# Substitutions in a helical minibinder against a DM13 domain-containing protein

The starting design is a 65-residue minibinder with two helices, and the predictions find no convincing way to seat it on its target, a DM13 domain-containing protein from Cytophagales. Every structure and outcome described here is computed rather than measured.

Target sequence, possibly one domain of the full protein: MKNIKVTLLFLLTMGCIGTDIVDDAVPAKVVIQNPIDTLKVGESYQFKARYTDESGEIVNVPISWESANDDIISITADGLATAEMQGSTMVTASHDTAGDTLYLVAGERTTASVSLRTADLMTSSTYPLKGSAELEEKDDGALELRFGTDFKTTSALPGLYVYLSNNLNSTANAYEIGAVDQFEGAQTYPIDAAVGINDFDYVLFYCKPFNVPVGEGLLVP

Starting design: QEEKKMLRKIRFIVLEIAVILHEIMKTKKLSKEEMEMAKMLIELLKKIMKIIQEMQEEAQEKRRQ

The predicted pose of the binder on its target:
């Protein structure tokens, strides 16, 4: 009697395991990568969006951009928004049934809607790179890049450097943060106040002397 | 497509050679002459990498024309 009850309970728990592990399907989603809450009247701002499919993979797809009121904020098919007159409206990025909507004010200053972006670091090479990263705007407006205690990479490369970049395959337009001198554990890097929190999509690791990418993390709002 | 993939492979091979050389320079006792030769090899590998990058840029430019 006791052994039968324990066996039945064990079988029930095994059944639940299968449903949680095998089903990786998630809703497809669109995320506006560089959100702002205010756009200065008379200025333009290039929005970017990312699409993640039902398997959880980021896929390059065409994004549809729409403004709820083009008299206040117009937006092109490529995501270039222009603040035409004072007011507020909504801007939507979409693909298929997935979308992301941003409440946007046309006002006196362009301001980011986030003060913190996070990334999971991953290798793009044969060299290890892992850990969490945070890019945060401090009270004085300067950014700070932090790696978590889970940060680990290789000491074997002849000059590993970290950058903020929009291009995974070039540092030509990147902001160079500096050499990686501690190859594991929590560490902090100051960023020049001229760098805005939405300016770059990636934390990028590069073997600088040989100009070879090592890995990156996508900074998400 | 095939040329871009081949150049990318060659870039990683050059880096692997440089990593091996860098590890030797860090972990082995090299004579003054041996260290100087290792430094010269590193500089040659950097030059090779620069040439490969120029080839990639030229290939990209031809596709646009």
């Amino acid at each position: 009697m006791k052994n039968i009850k324990v066996t039945l309970l064990f079988l029930l728990t095994m059944g639940c395991i299968g449903t949680d592990i095998v089903d990786d399907a998630v809703p497809a989603k669109v995320v506006i990568q560089n959100p702002i809450d205010t756009l200065k009247v008379g200025e333009s701002y290039q929005f970017k969006a990312r699409y993640t499919d039902e398997s959880g993979e980021i896929v390059n797809v065409p994004i549809s951009w729409e403004s709820a009121n083009d008299d206040i904020i117009s937006i092109t098919a490529d995501g270039l928004a222009t603040a035409e007159m004072q007011g507020s409206t909504m801007v939507t990025a979409s693909h298929d049934t997935a979308g992301d909507t941003l409440y946007l004010v046309a006002g006196e200053r362009t301001t980011a809607s986030v003060s913190l972006r996070t990334a999971d670091l991953m290798t793009s090479s044969t060299y290890p790179l892992k850990g969490s990263a945070e890019l945060e705007e401090k009270d004085d407006g300067a950014l700070e890049l932090r790696f978590g205690t889970d940060f680990k990479t290789t000491s074997a490369l002849p000059g590993l450097y970290v950058y903020l970049s929009n291009n995974l395959n070039s540092t030509a337009n990147a902001y160079e943060i500096g050499a990686v001198d501690q190859f594991e554990g929590a560490q902090t890097y100051p960023i020049d106040a001229a760098v805005g929190i939405n300016d770059f999509d990636y934390v990028l690791f590069y073997c600088k002397p040989f100009n070879v990418p090592v890995g990156e993390g996508l900074l998400v709002p | 497509q095939e040329e871009k993939k081949m150049l990318r492979k060659i870039r990683f091979i050059v880096l692997e050679i440089a990593v091996i050389l860098h590890e030797i320079m860090k972990t082995k006792k090299l004579s003054k002459e041996e260290m100087e030769m290792a430094k010269m090899l590193i500089e040659l590998l950097k030059k090779i990498m620069k040439i490969i990058q120029e080839m990639q840029e030229e290939a990209q430019e031809k596709r646009r024309q």

Each variant is made from the running best and compared with it. Substitutions are always in the binder.

## Q53K

What happens when Q53, a glutamine on helix 2 with no dependable target contact, becomes a positively charged lysine?

Computed binding is essentially unchanged. The variant also lacks a settled pose, so it says little about what this position prefers. The starting design remains the running best.

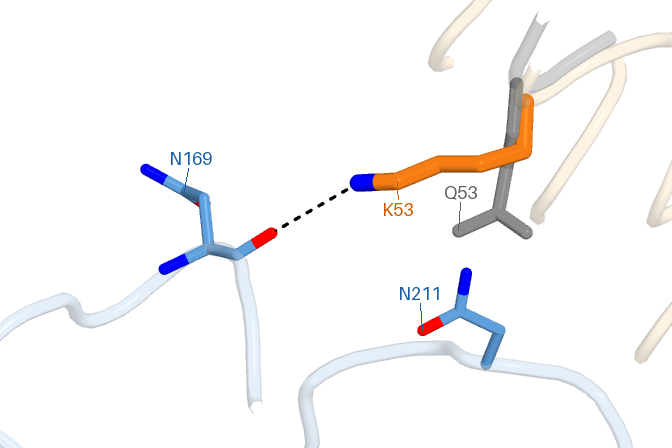
Q53K is shown near target N169 and N211, with the old side chain gray, the new one orange and target residues blue, as in all the close-ups. Dashes in these pictures mark polar contacts in a single prediction; the text counts only contacts that most of the models share.

## M49L+E57L

How does the design fare with leucines in place of M49 and E57, both on helix 2 and both without established partners?

Computed binding goes up sharply, and the binder now has a defined pose. L49 packs against target F210 and V212, while L57 lies against target N169 and S170. Leucine suits a helix and offers a nonpolar surface, which plausibly helps cover the exposed phenylalanine and valine. Neither substitution is tested alone, so the credit belongs to the pair, and both are carried forward.

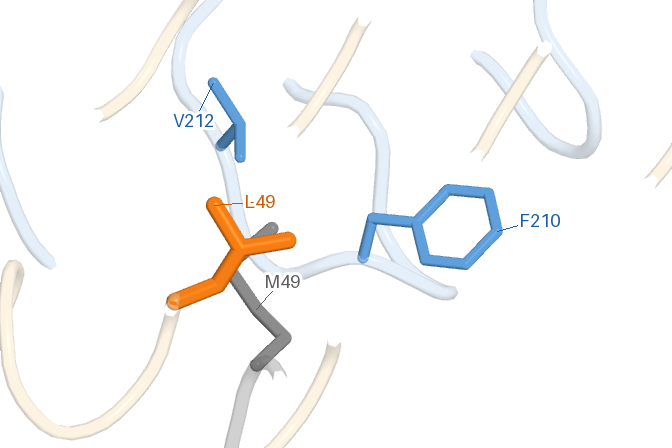
M49L is shown with target F210 and V212.

## Q60M

Late in helix 2, Q60 hydrogen-bonds to target N169. What does a methionine do there?

It is predicted to impair binding severely. M60 only grazes N169, and its side chain cannot reproduce the amide's hydrogen bonding. Elsewhere, binder R11 loses its bond to target Y206, and binder E16 loses its bond to target T126 and its packing on Y127. New contacts, from binder F12 to T126 and binder Q53 to Y206, apparently do not compensate. The glutamine may help steady this particular pose, and it stays.

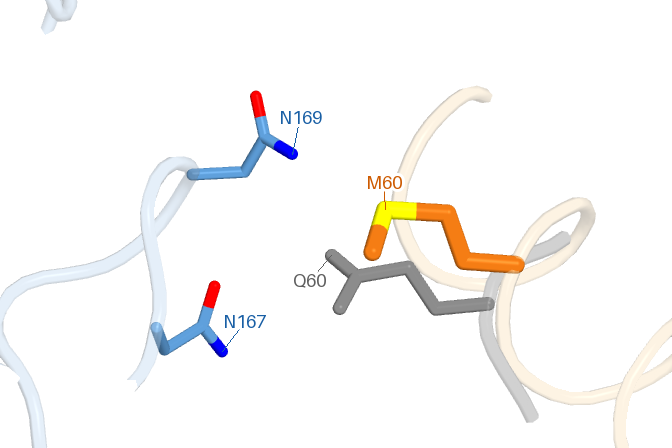
Q60M is shown with target N167 and N169.

## R11A+Q60M

On helix 1, R11 hydrogen-bonds to target Y206 and the backbone of N211, and rests against V212 and P213. What if it is cut to alanine while Q60, the partner of target N169, again becomes methionine?

This variant underperforms in silico by a wide margin, and no reliable pose remains. Alanine cannot reach as arginine does, but Q60M already causes a large drop alone, so the share due to R11A is unknown. Neither is kept.

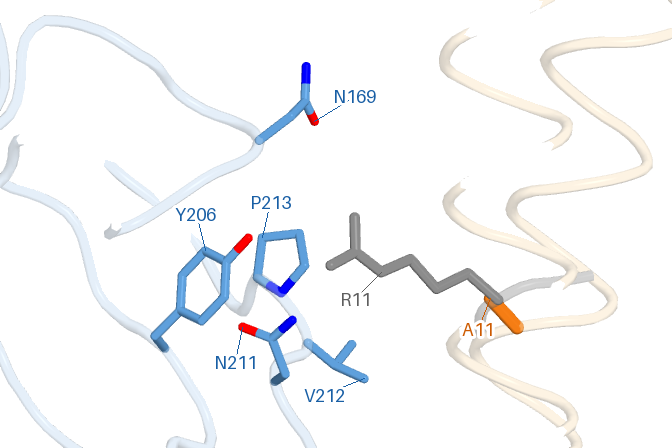
R11A is shown with target N169, Y206, N211, V212 and P213.

## I42Q

I42, on helix 2, packs against target F210. What follows from a switch to polar glutamine?

Computed binding goes down steeply. Q42 makes only marginal contact with the ring. An amide is probably a poor replacement for a branched hydrocarbon against this nonpolar surface, and isoleucine is retained.

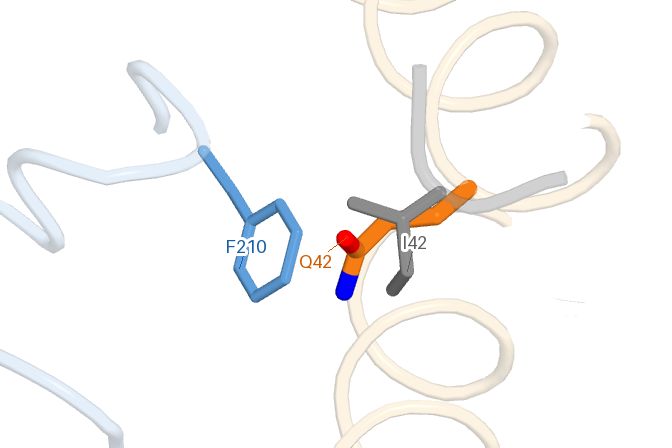
I42Q is shown with target F210.

## I42F

And if the same isoleucine, lying against target F210, becomes an aromatic phenylalanine?

The variant is far inferior by the score and has no dependable pose. Being nonpolar is evidently not enough here. A larger, rigid ring may not fit the space that isoleucine fills, so I42 stays.

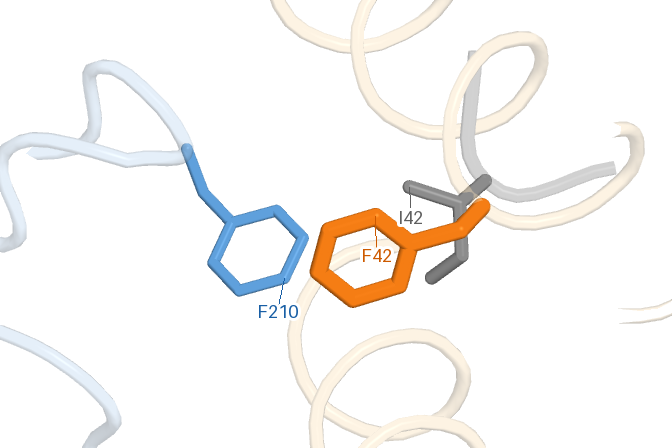
I42F is shown with target F210.

## L15V

From helix 1, L15 touches both F210 and V212 on the target. How does the smaller valine compare?

L15V is predicted to impair binding greatly, and the binder no longer finds a settled position. Valine has a shorter reach and is less favorable in a helix. Either could undermine the packing on this hydrophobic patch, and the leucine is kept.

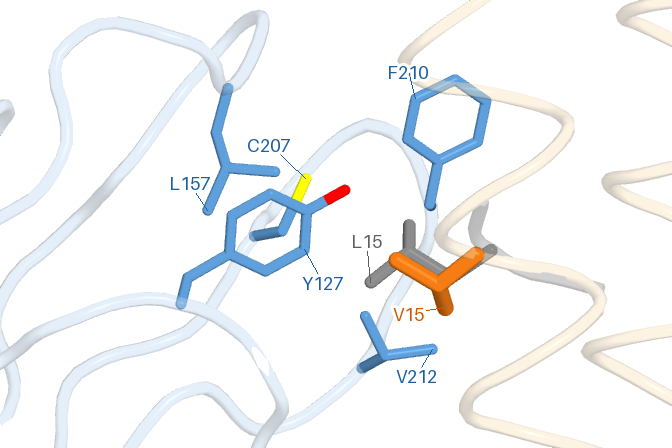
L15V is shown with target Y127, L157, C207, F210 and V212.

## R11S

What comes of changing only R11 to serine, given the arginine's bonds to target Y206 and N211 and its packing on V212 and P213?

The variant underperforms in silico. S11 has no lasting contact with the target, and binder E16 stops packing on target Y127, although binder F12 and L15 gain contacts with target T126 and L157, respectively. A small polar side chain may offer too little to the nonpolar surface around V212. The running best is unchanged.

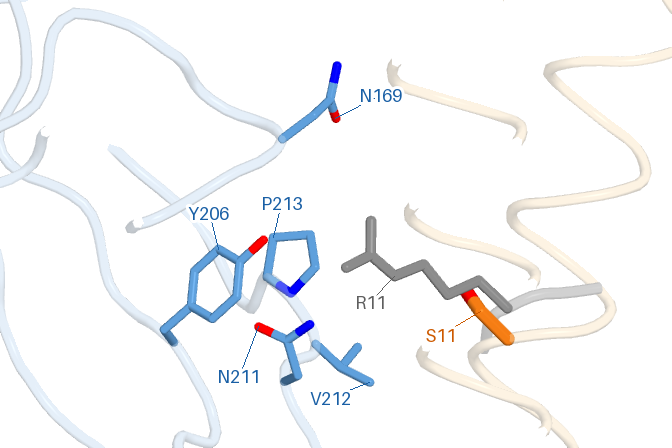
R11S is shown with target N169, Y206, N211, V212 and P213.

## L57F

L57 sits on helix 2 against the target's N169 and S170. What is the effect of phenylalanine in its place?

Computed binding falls a long way, with no trustworthy pose left. The ring may be too bulky to lie against these small polar residues, though there are no dependable contacts to confirm that. Leucine remains.

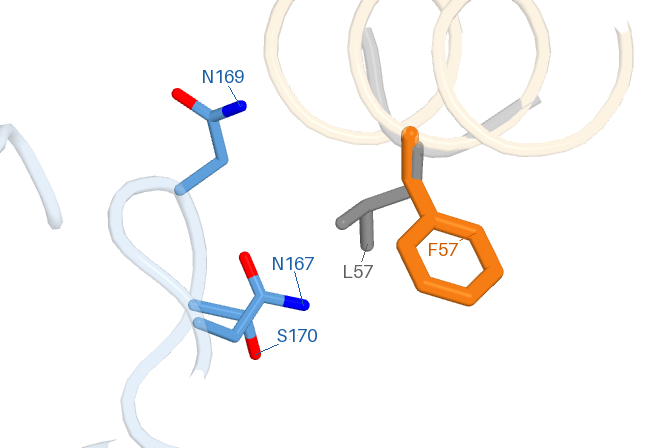
L57F, laid onto the earlier design's pose, is shown with target N167, N169 and S170.

## E16T+Q53Y

E16 on helix 1 hydrogen-bonds to target T126 and Y127 and also packs on Y127. Q53 on helix 2 bonds to target N211 and the backbone of N169. How do threonine and tyrosine serve in their respective places?

Together they are much inferior by the score, and the pose becomes uncertain. Threonine lacks glutamate's reach and charge, while tyrosine puts a large ring where a slender amide bridges separate stretches of the target. Either or both could be responsible, and the pair is dropped.

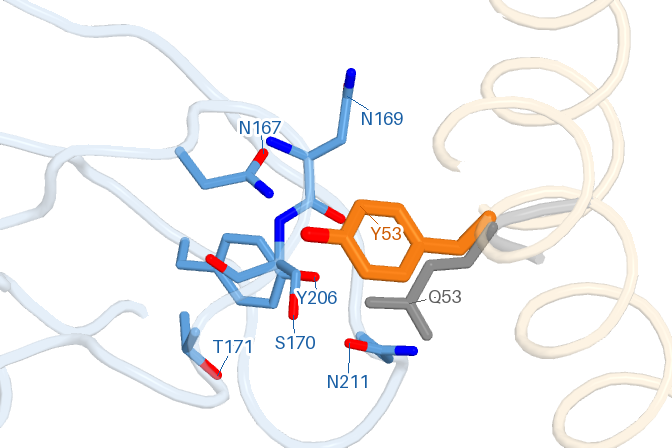
Q53Y, laid onto the earlier design's pose, is shown with target N167, N169, S170, T171, Y206 and N211.

## R8S+Q56S

R8 on helix 1 hydrogen-bonds to the backbone of target S124, and Q56 on helix 2 just brushes target N169. What if both become serine?

The pair is predicted to impair binding heavily. Neither serine holds a contact with the target. Binder F12 gains packing on target T126, but binder R11 loses its bonds to target Y206 and N211 and its contact with P213. Losing R8's long reach to the loop is a plausible cause, although Q56S cannot be ruled out. Neither is carried forward.

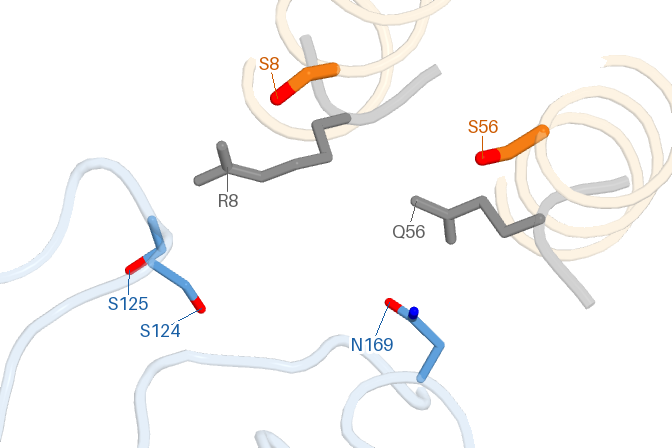
R8S+Q56S is shown with target S124, S125 and N169.

## I42V

How does valine, one carbon smaller, compare with I42 in its place against target F210?

Computed binding goes down, though less drastically than with glutamine or phenylalanine. V42 scarcely reaches the ring. Taken together, the variants suggest that this position needs both nonpolar character and a close match in size, so isoleucine stays.

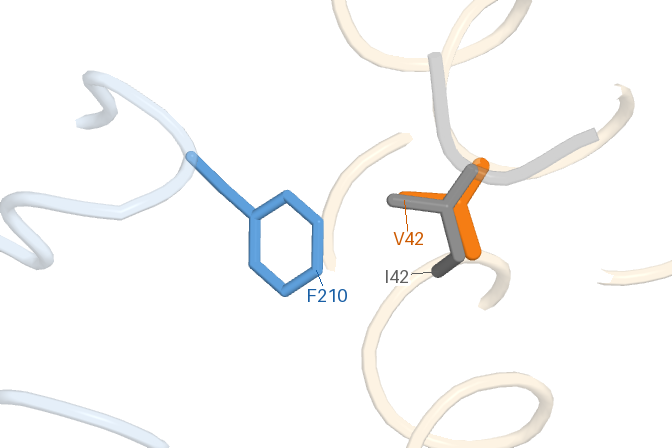
I42V is shown with target F210.

## R11L

R11 still bonds to target Y206 and N211 and lies against V212 and P213. What does leucine make of this position?

It outperforms the running best in silico. L11 itself only skims target V212, but the pose shifts. Binder R8 gains a hydrogen bond to the backbone of target S125, binder F12 moves from target S124 to T126, and binder V19 packs on target P158. Meanwhile, binder E16 gives up its bond to T126 and its packing on Y127.

The arginine's hydrogen bonds are thus dispensable. The gain probably comes from the new seating, which a medium-sized nonpolar residue may support better than serine does. R11L is carried forward.

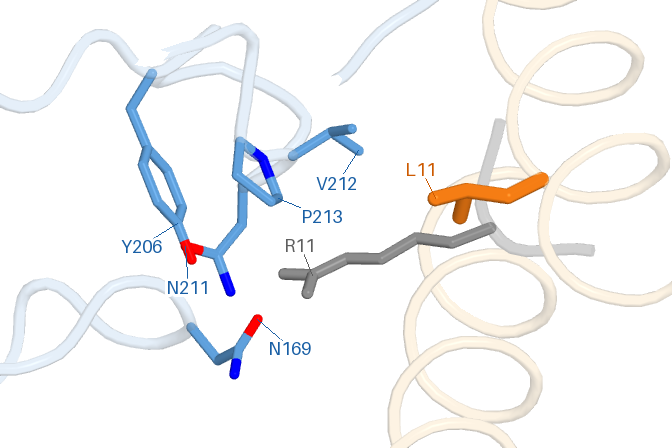
R11L is shown with target N169, Y206, N211, V212 and P213.

## H22W

Farther along helix 1, H22 packs against P158 in a target loop. What happens with the larger tryptophan?

The variant is superior by the score. W22 keeps the contact with P158 and also reaches target P209 and F210. Aromatic faces pack well against proline rings, and the broad indole likely helps by spanning the loop and the neighboring helical turn. H22W joins the running best.

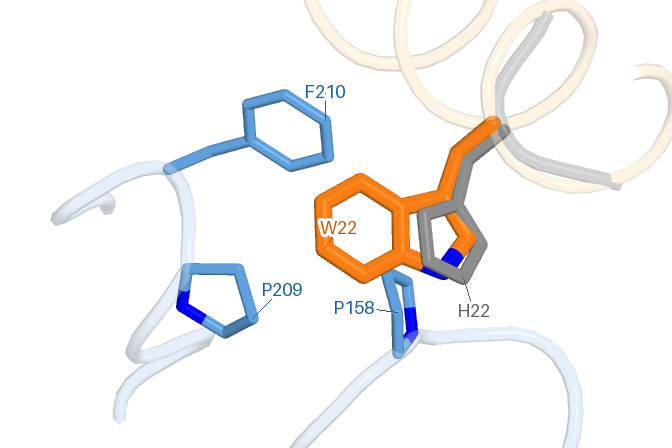
H22W is shown with target P158, P209 and F210.

## A18G+Q60E

A18 on helix 1 packs on target F210, while Q60 now only brushes target N169. How do glycine at 18 and glutamate at 60 affect the design?

Computed binding stays about level. G18 retains just a faint contact with F210, and E60 has no steady partner. Q60 may matter less in the shifted pose than it did earlier, though opposing effects of the two substitutions could also cancel. Neither is adopted.

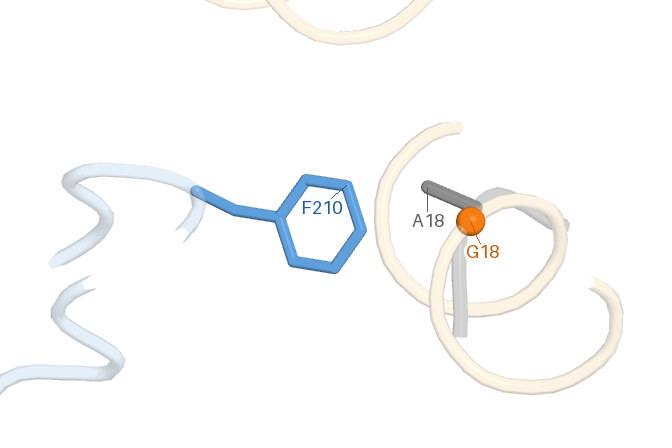
A18G is shown with target F210.

## K46L

K46, on helix 2, packs against target F210. What results from trading this lysine for leucine?

The substitution is predicted to impair binding. L46 also packs on F210, so the contacts do not explain the drop. Perhaps lysine fits better because it can lay its carbon chain along the ring and leave its charged tip in water. K46 is retained.

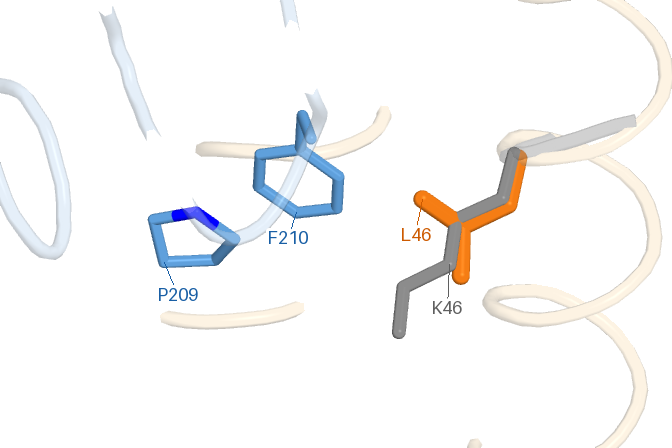
K46L is shown with target P209 and F210.

## E16D

In the current pose, E16 has only a glancing contact with target Y127. What changes with aspartate, which is shorter but equally charged?

The variant performs about the same in silico. D16 forms a hydrogen bond to Y127, but this brings no clear gain, possibly because the bond merely replaces interactions with water. Glutamate stays.

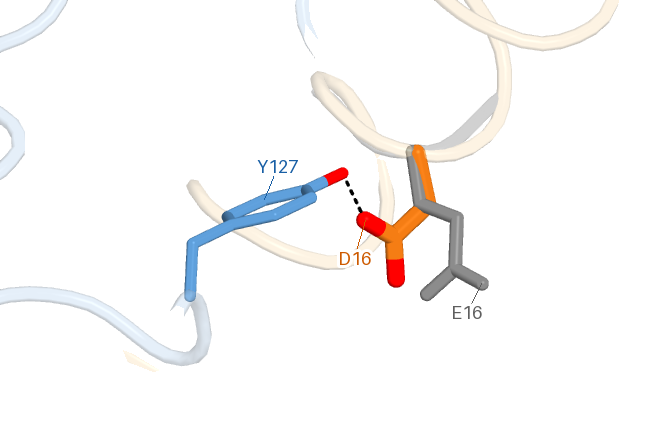
E16D is shown with target Y127.

## The resulting design

The overall best carries R11L+H22W+M49L+E57L. It is far superior to the starting design by the score, and its interface is predicted with confidence.

Final design: QEEKKMLRKILFIVLEIAVILWEIMKTKKLSKEEMEMAKMLIELLKKILKIIQEMQLEAQEKRRQ

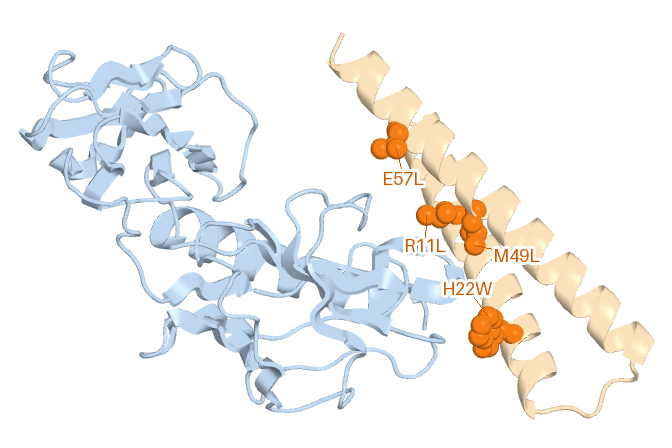
The whole final complex is shown with the target pale blue, the binder pale orange and the side chains that differ from the start as orange spheres.

## What this target wants from a binder

The predictions favor close nonpolar packing around target F210, supplied by both helices. Binder L15, A18, W22, I42, K46 and L49 all touch it, and L15 and L49 also cover target V212, with L15 reaching Y127 as well. Shape matters: leucine is favored over valine at 15, isoleucine over valine, glutamine or phenylalanine at 42, and lysine over leucine at 46. A broad aromatic side chain suits position 22, where it spans target P158, P209 and F210, with binder V19 also resting on P158.

Around this center, the modelled interface pairs long polar side chains with the target's backbone: binder R8 with S124 and S125, and binder Q53 with N211. Binder F12 packs on target S125 and T126, and binder L57 on target N169. At position 11, leucine is favored over arginine or serine despite making little direct contact, while position 16 accepts either acidic residue in the final pose.

The predictions argue against trimming the central packing residues at 15 and 42, putting phenylalanine at 42 or 57, and, at least in the earlier pose, placing methionine at 60. They also disfavor R8S+Q56S and E16T+Q53Y as pairs. Added hydrophobicity or an extra hydrogen bond does not by itself raise computed binding; the side chain has to fit its place.